# Minibinder variants against a Fis family transcriptional regulator

The target is a Fis family transcriptional regulator from Burkholderiaceae.

Target sequence: MARTRNTKRPRSKAELLPLPASLVRDISLENHLTLSTMRAGHGTAETMIALLRVLYLAYFVVEPELSAADHALFLEVEAALQQCIEAAGKGEAWQVSDDALDAVQRMLLRSDAIVGSVPKYRYLDAWDKLNRFAQSPNLSPIPGSKLQEVWA

Starting binder sequence: MSKNIEKLDVLGVLFFIRMLAGMSKEAKEKAKEIIMEKIKGFNKKERKQIKKLLKALKKEFKKLGGQEDYIEVLDDIEDFIEELDDLDD

Predicted complex (target, then binder):
């Protein structure tokens, strides 16, 4: 376990507990409102970026024991979001298409389950990993990502 | 939390830049304009973070070859940041 500042002590007991239920509800509400905005045709680059953060944060929370089901879902969602950004770049609206909706909805439900069940330190560690990945030249942290196909 | 809906931050721009690698030329050009517009609102520290990623990505893609459109977009964004830095000086 990576230590944070003032590191003479083990993690506090509070960090071993799950996130407070009110915070879990707030995170879930924000994520589902973001998807609703993208569906309603009021999406922006900012709402798309919020969906990308949900994806990669969820990945980093579970990646130490990544299941085949989660792996496949995250790859499907990553590809779907890339296609939505491609369409917006060609002049279409910033939106999640009907074809992508099921996968993105499943990701949000999976994120709800993950955020609601993990100890606080796992959530905070995932944010730390996300910030470090954001500075790296790697295109995706997910093994088998279609983003890496541009290396061919 | 509502901040994520209303604002594009530095992390968001860094993710957006990575997504360009797999896009069509037309989509890359449009996304470049969006990225440049967002960068106008960043301070020097934030722009420095973006330049670090741009340099790292260009280095990796130059090794691979065949990604000239992407490298050109990265160059354009970097040049734009340098113009902004010059105006602030």

All structures and binding outcomes here are computed predictions, and none has been measured.

## 1. M19R

The first mutation puts arginine in place of M19, on binder helix 1, which nestles among target L52, Q82, I85 and L147. The result is a predicted loss against the starting design. This variant cannot be placed reliably on the target, possibly because a charge is costly to bury in such a nonpolar pocket.

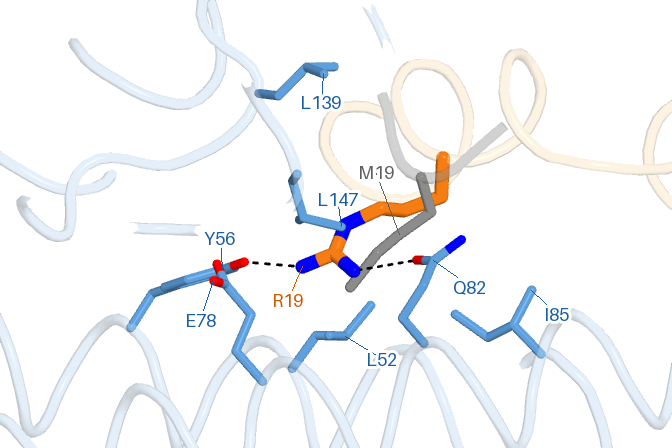
M19R near target L52, Q82, I85 and L147, with the old side chain gray, the new one orange and target residues blue. Dashes in these pictures mark polar contacts in a single prediction; only those that persist from model to model count as bonds in the text.

## 2. R18K

R18, on binder helix 1, hydrogen-bonds to the backbone of target F133, A134, S136 and N138 and leans on F133, A134 and L139. Changing it to lysine brings a predicted gain, making this the best design so far.

K18 keeps all of these interactions except the hydrogen bond to A134. Its compact ammonium group may fit the cluster of backbone carbonyls better than the broad guanidinium does.

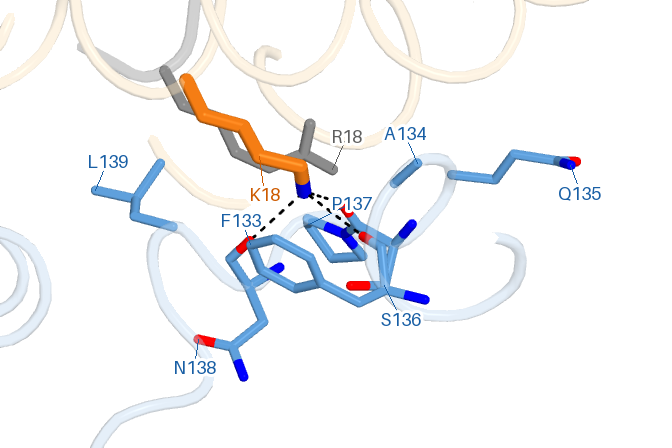
R18K beside target F133, A134, S136, N138 and L139.

## 3. E60A

With K18 carried forward, this variant trims E60 to alanine, where binder helix 3 meets target P137 and W151. A predicted loss follows. A60 still touches W151 but falls short of P137, suggesting that the length of glutamate is useful for packing.

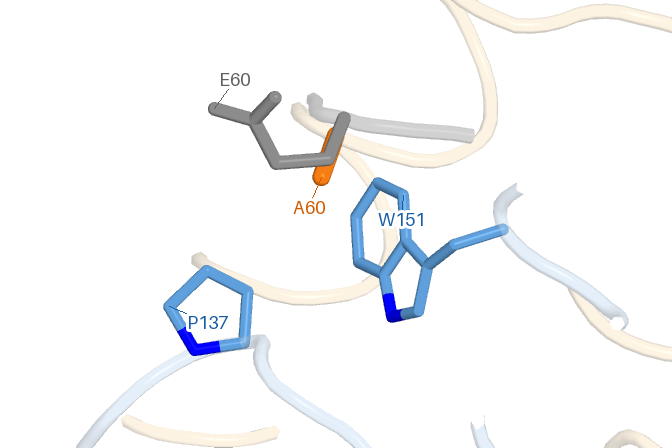
E60A with target P137 and W151.

## 4. K18V

Valine replaces binder K18, the hydrogen-bond donor to the backbone of target F133, S136 and N138. The predicted loss is large, and lysine stays. No dependable complex emerges, but a short, nonpolar side chain cannot donate those bonds, which probably removes an anchor.

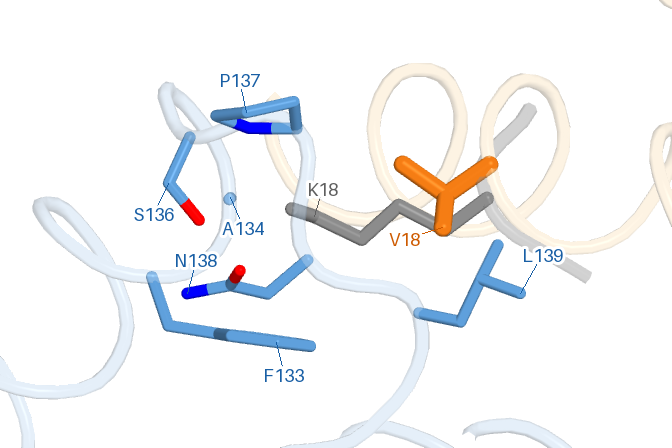
K18V alongside target F133, S136 and N138.

## 5. L8F

L8, on binder helix 1, has no persistent contact with the target in the best design so far. Enlarging it to phenylalanine produces a predicted loss. The ring finds no lasting partner either, so the contacts leave this result unexplained.

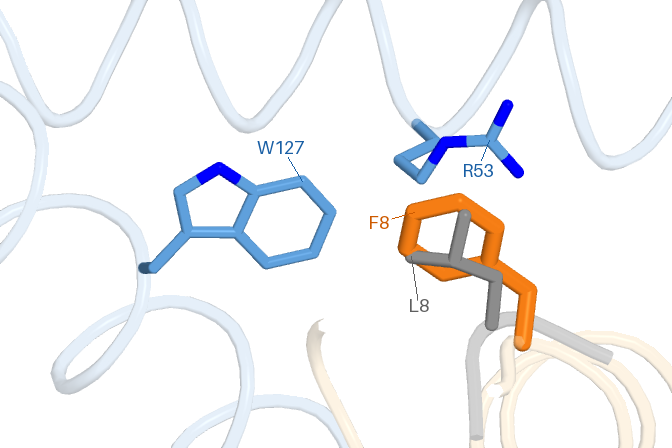
L8F with target R53 and W127.

## 6. M19W

Here tryptophan takes the place of binder M19, amid target L52, Q82, I85 and L147. This comes out as a predicted loss.

W19 retains L52, Q82 and I85 but misses L147, and binder F15 loses contact with target R53. Since both arginine and tryptophan fare worse, the pocket seems to prefer a slender, flexible, uncharged side chain.

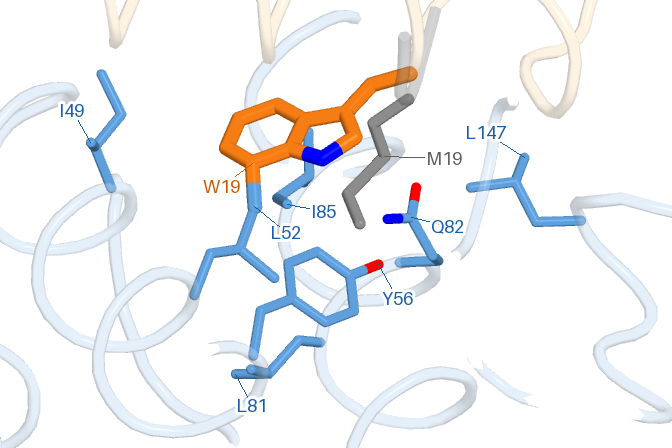
M19W among target L52, Q82, I85 and L147.

## 7. A21L

A21, in the loop after binder helix 1, rests on target L139 and is changed to leucine. The variant shows a predicted loss.

Leucine adds target V150, and binder L11 picks up target L130, but binder A27 and K30 part from target E86 and G89, respectively. Extra bulk in the loop may shift the binder at the expense of helix 2.

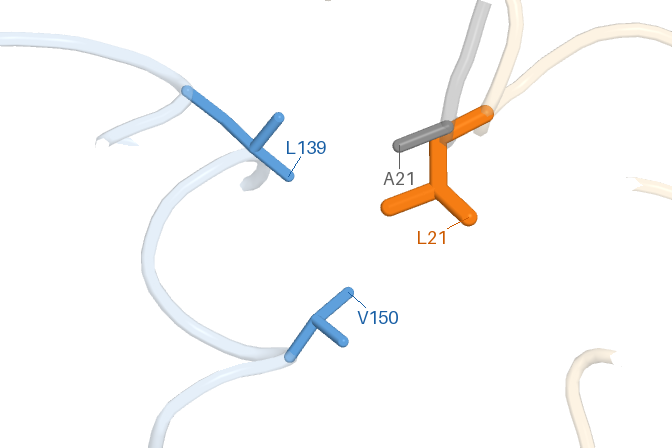
A21L next to target L139 and V150.

## 8. L11S

Serine replaces L11, a residue of binder helix 1 that lies against target W127. The mutation leads to a predicted loss. S11 only grazes target R53, N131 and A134, while binder A27 loses target E86. Giving up the nonpolar contact with the tryptophan is the likely cost.

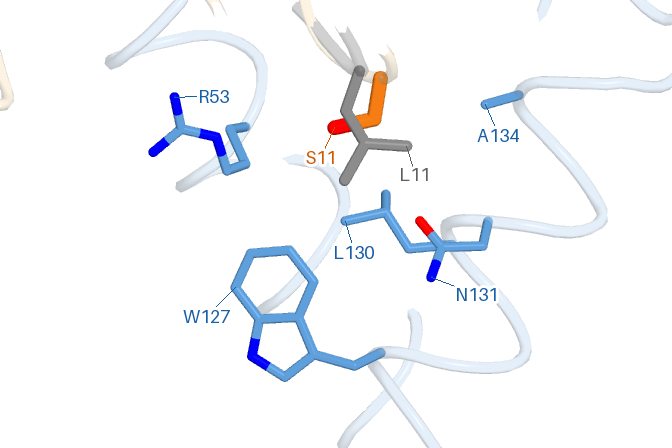
L11S with target R53, W127, N131 and A134.

## 9. A56F

On binder helix 3, A56 touches target P137. Substituting phenylalanine results in a predicted loss.

F56 still meets the proline, and contacts appear between binder L11 and target L130 and between binder K38 and target E46. These changes do not account for the outcome, a reminder that added contact need not improve a design.

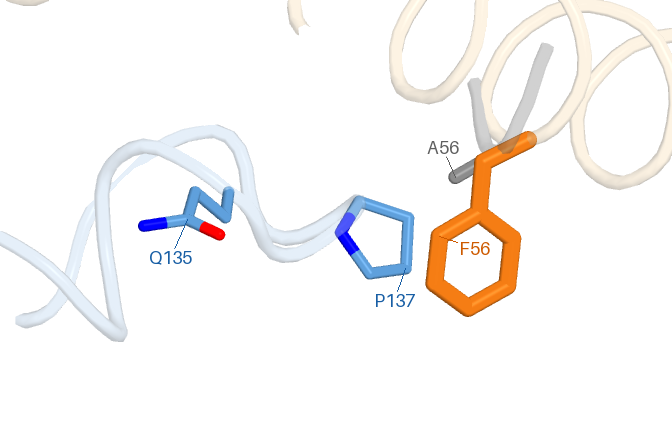
A56F near target Q135 and P137.

## 10. M23R

The binder's loop residue M23, which sits against target I85, becomes arginine. A large predicted loss results. The modelled complex is too uncertain for its contacts to be read, though a charged group may be a poor cover for the isoleucine, even with the target's acidic E86 next door.

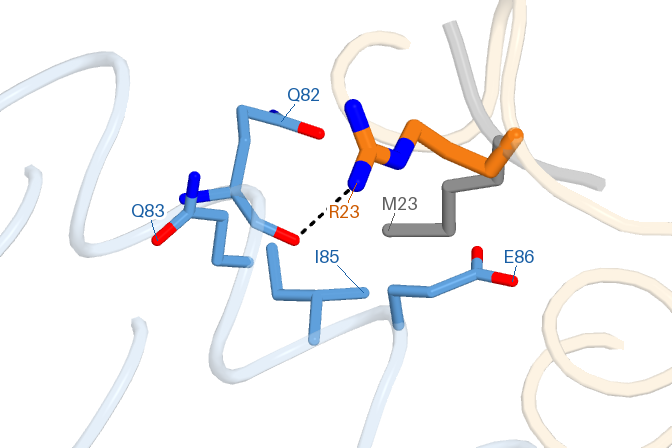
M23R beside target Q82, I85 and E86.

## 11. L64A

L64, on binder helix 3, leans on target W151 and is cut back to alanine. This gives a predicted gain, and A64 joins K18 in the best design so far.

Alanine makes only glancing contact with W151, so added packing is not the explanation. Perhaps the smaller residue relieves crowding around the tryptophan.

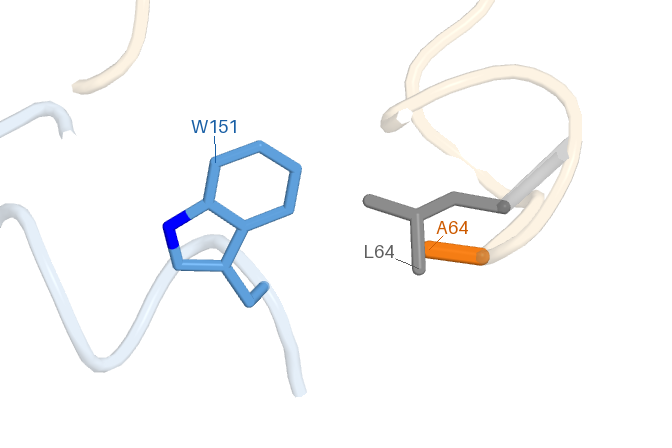
L64A with target W151.

## 12. L11K

In the updated design, binder L11 contacts target A134. Exchanging it for lysine incurs a predicted loss.

K11 merely brushes target R53, N131 and Q135. Binder M19 also loses target Q82, and binder S24 loses a hydrogen bond to target E86. Taken with the serine variant, this suggests that position 11 needs a nonpolar side chain; repulsion from R53 could add to the cost of lysine.

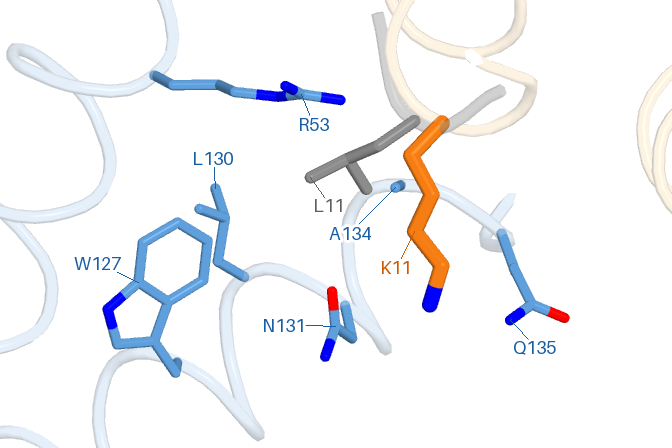
L11K among target R53, N131, A134 and Q135.

## 13. I5M

Methionine replaces I5, which lies early in binder helix 1 and has no consistent target partner. Predicted binding is essentially unchanged, and isoleucine is retained. M5 just skims target E30, so the position is probably too peripheral for this swap to matter.

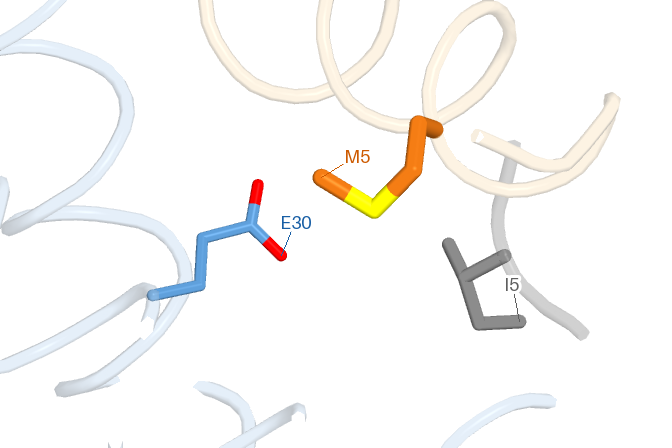
I5M near target E30, with the old binder superimposed on the new pose.

## 14. I34L

I34, on binder helix 2, rests against target W94 and is swapped for its isomer, leucine. Neither a gain nor a loss is predicted, so I34 stays. Leucine touches the same tryptophan, which apparently accepts either branching pattern.

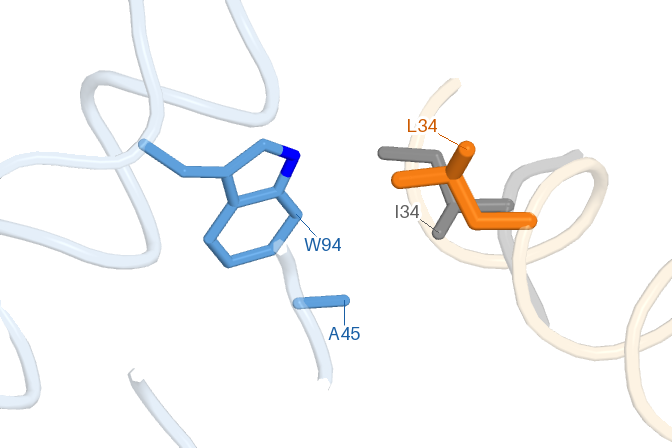
I34L with target A45 and W94.

## 15. E60V

This variant puts valine at binder E60, which spans target P137 and W151. It registers a predicted loss.

V60 keeps both partners, so losing P137, as alanine does, cannot be the whole story at this position. Both mutations shorten the side chain and remove its charge, and either property may matter. Valine is also a poor helix former.

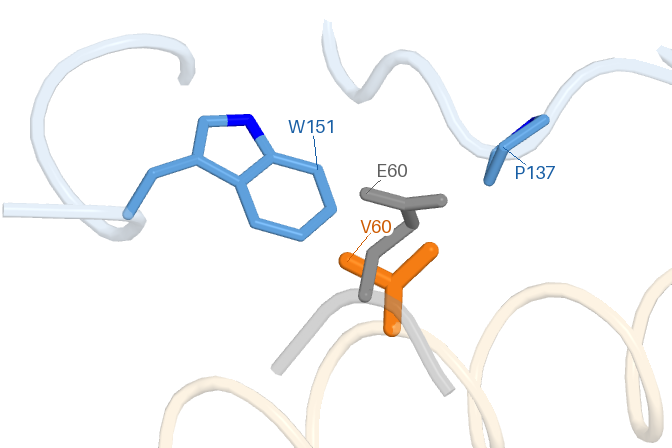
E60V beside target P137 and W151.

## 16. D9L

D9, on binder helix 1, sits close to the like-charged target E46 and is mutated to leucine. The prediction is a loss.

L9 scarcely reaches E46, and binder L11 comes away from target A134. Any relief of repulsion seems to be outweighed, perhaps because leucine is left in polar surroundings with little to bury itself against.

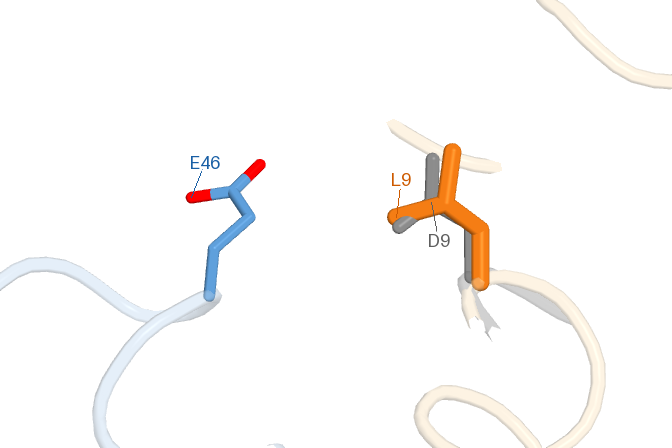
D9L with target E46.

## 17. A27L

Leucine is substituted for A27, where binder helix 2 meets target E86. Relative to the best design so far, this is a predicted loss. L27 reaches target G89 as well as E86, but a hydrogen bond from binder S24 to E86 disappears. The larger side chain probably disturbs the close approach that this bond requires.

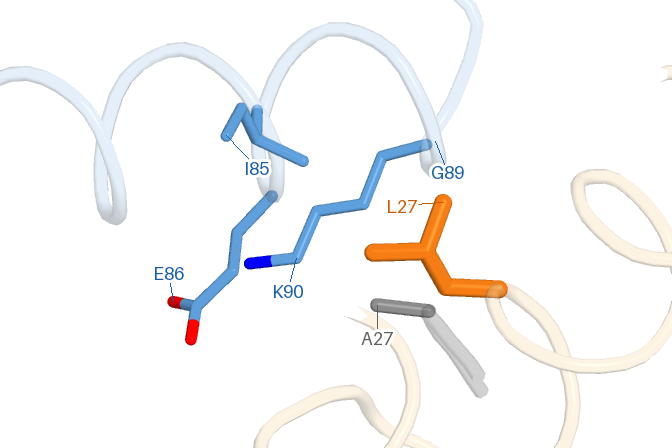
A27L near target I85, E86 and G89.

## 18. F15L

F15, on binder helix 1, is surrounded by target R53, Y56, L130, F133 and A134. Reducing it to leucine yields a large predicted gain, and the mutation is kept.

L15 holds all those partners except R53, which binder L11 now contacts, and binder F16 gains target A45 and M48. In exchange, binder L11, M19 and A56 lose target A134, L147 and P137, respectively. A plausible reading is that the ring is too bulky for this site and that leucine lets helix 1 settle into a better position.

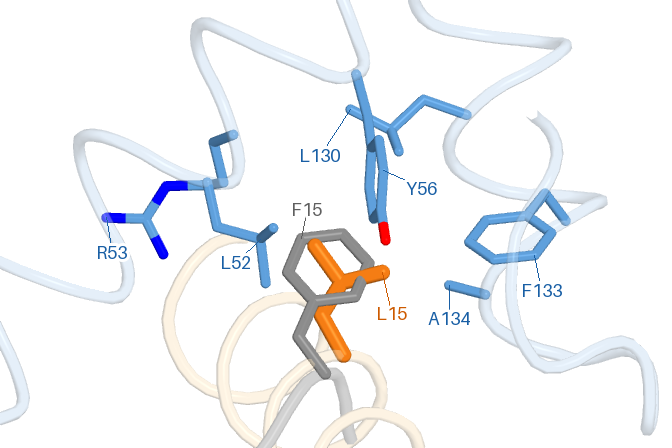
F15L among target R53, Y56, L130, F133 and A134.

## The final design

The best design overall combines R18K, L64A and F15L. It shows a large predicted gain over the start, and its interface is modelled with confidence.

Final binder sequence: MSKNIEKLDVLGVLLFIKMLAGMSKEAKEKAKEIIMEKIKGFNKKERKQIKKLLKALKKEFKKAGGQEDYIEVLDDIEDFIEELDDLDD

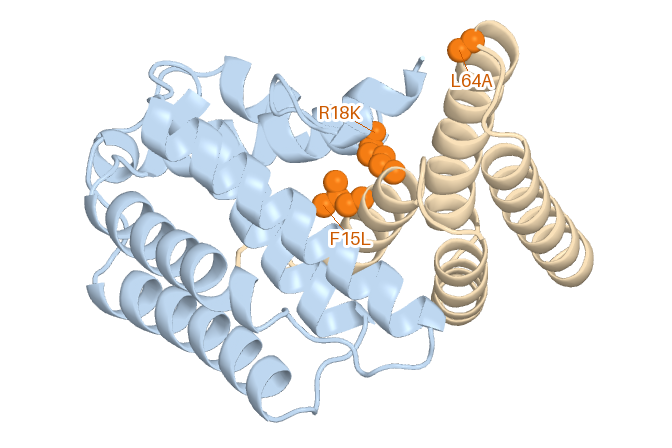
The final complex, with the target pale blue, the binder pale orange and side chains that differ from the start as orange spheres.

## What this target wants from a binder

The predictions favor a hydrophobic face on binder helix 1 with closely fitted side chains. That means leucine over phenylalanine at 15, against target Y56, L130, F133 and A134; methionine at 19, against target L52 and I85; and leucine at 11, near target W127. Binder F16, which is never varied, extends this face to target I49 and W94. Beside it, lysine is the preferred residue of those tried at 18, donating hydrogen bonds to the backbone of target F133, S136 and N138.

Around this core, the models favor methionine at binder position 23, over target I85, and small residues at 21 and 27, with binder S24 hydrogen-bonded to target E86. Isoleucine and leucine serve about equally at 34. On binder helix 3, L57, E60 and F61 cover target P137, L139, V150 and W151, with glutamate preferred at 60 and alanine at 56 and 64.

The predictions argue against arginine at binder positions 19 and 23, polar residues at 11, valine at 18, and nonpolar replacements for the acids at 9 and 60. They also disfavor added bulk at 8, 19, 21, 27 and 56, even where a larger side chain touches more of the target.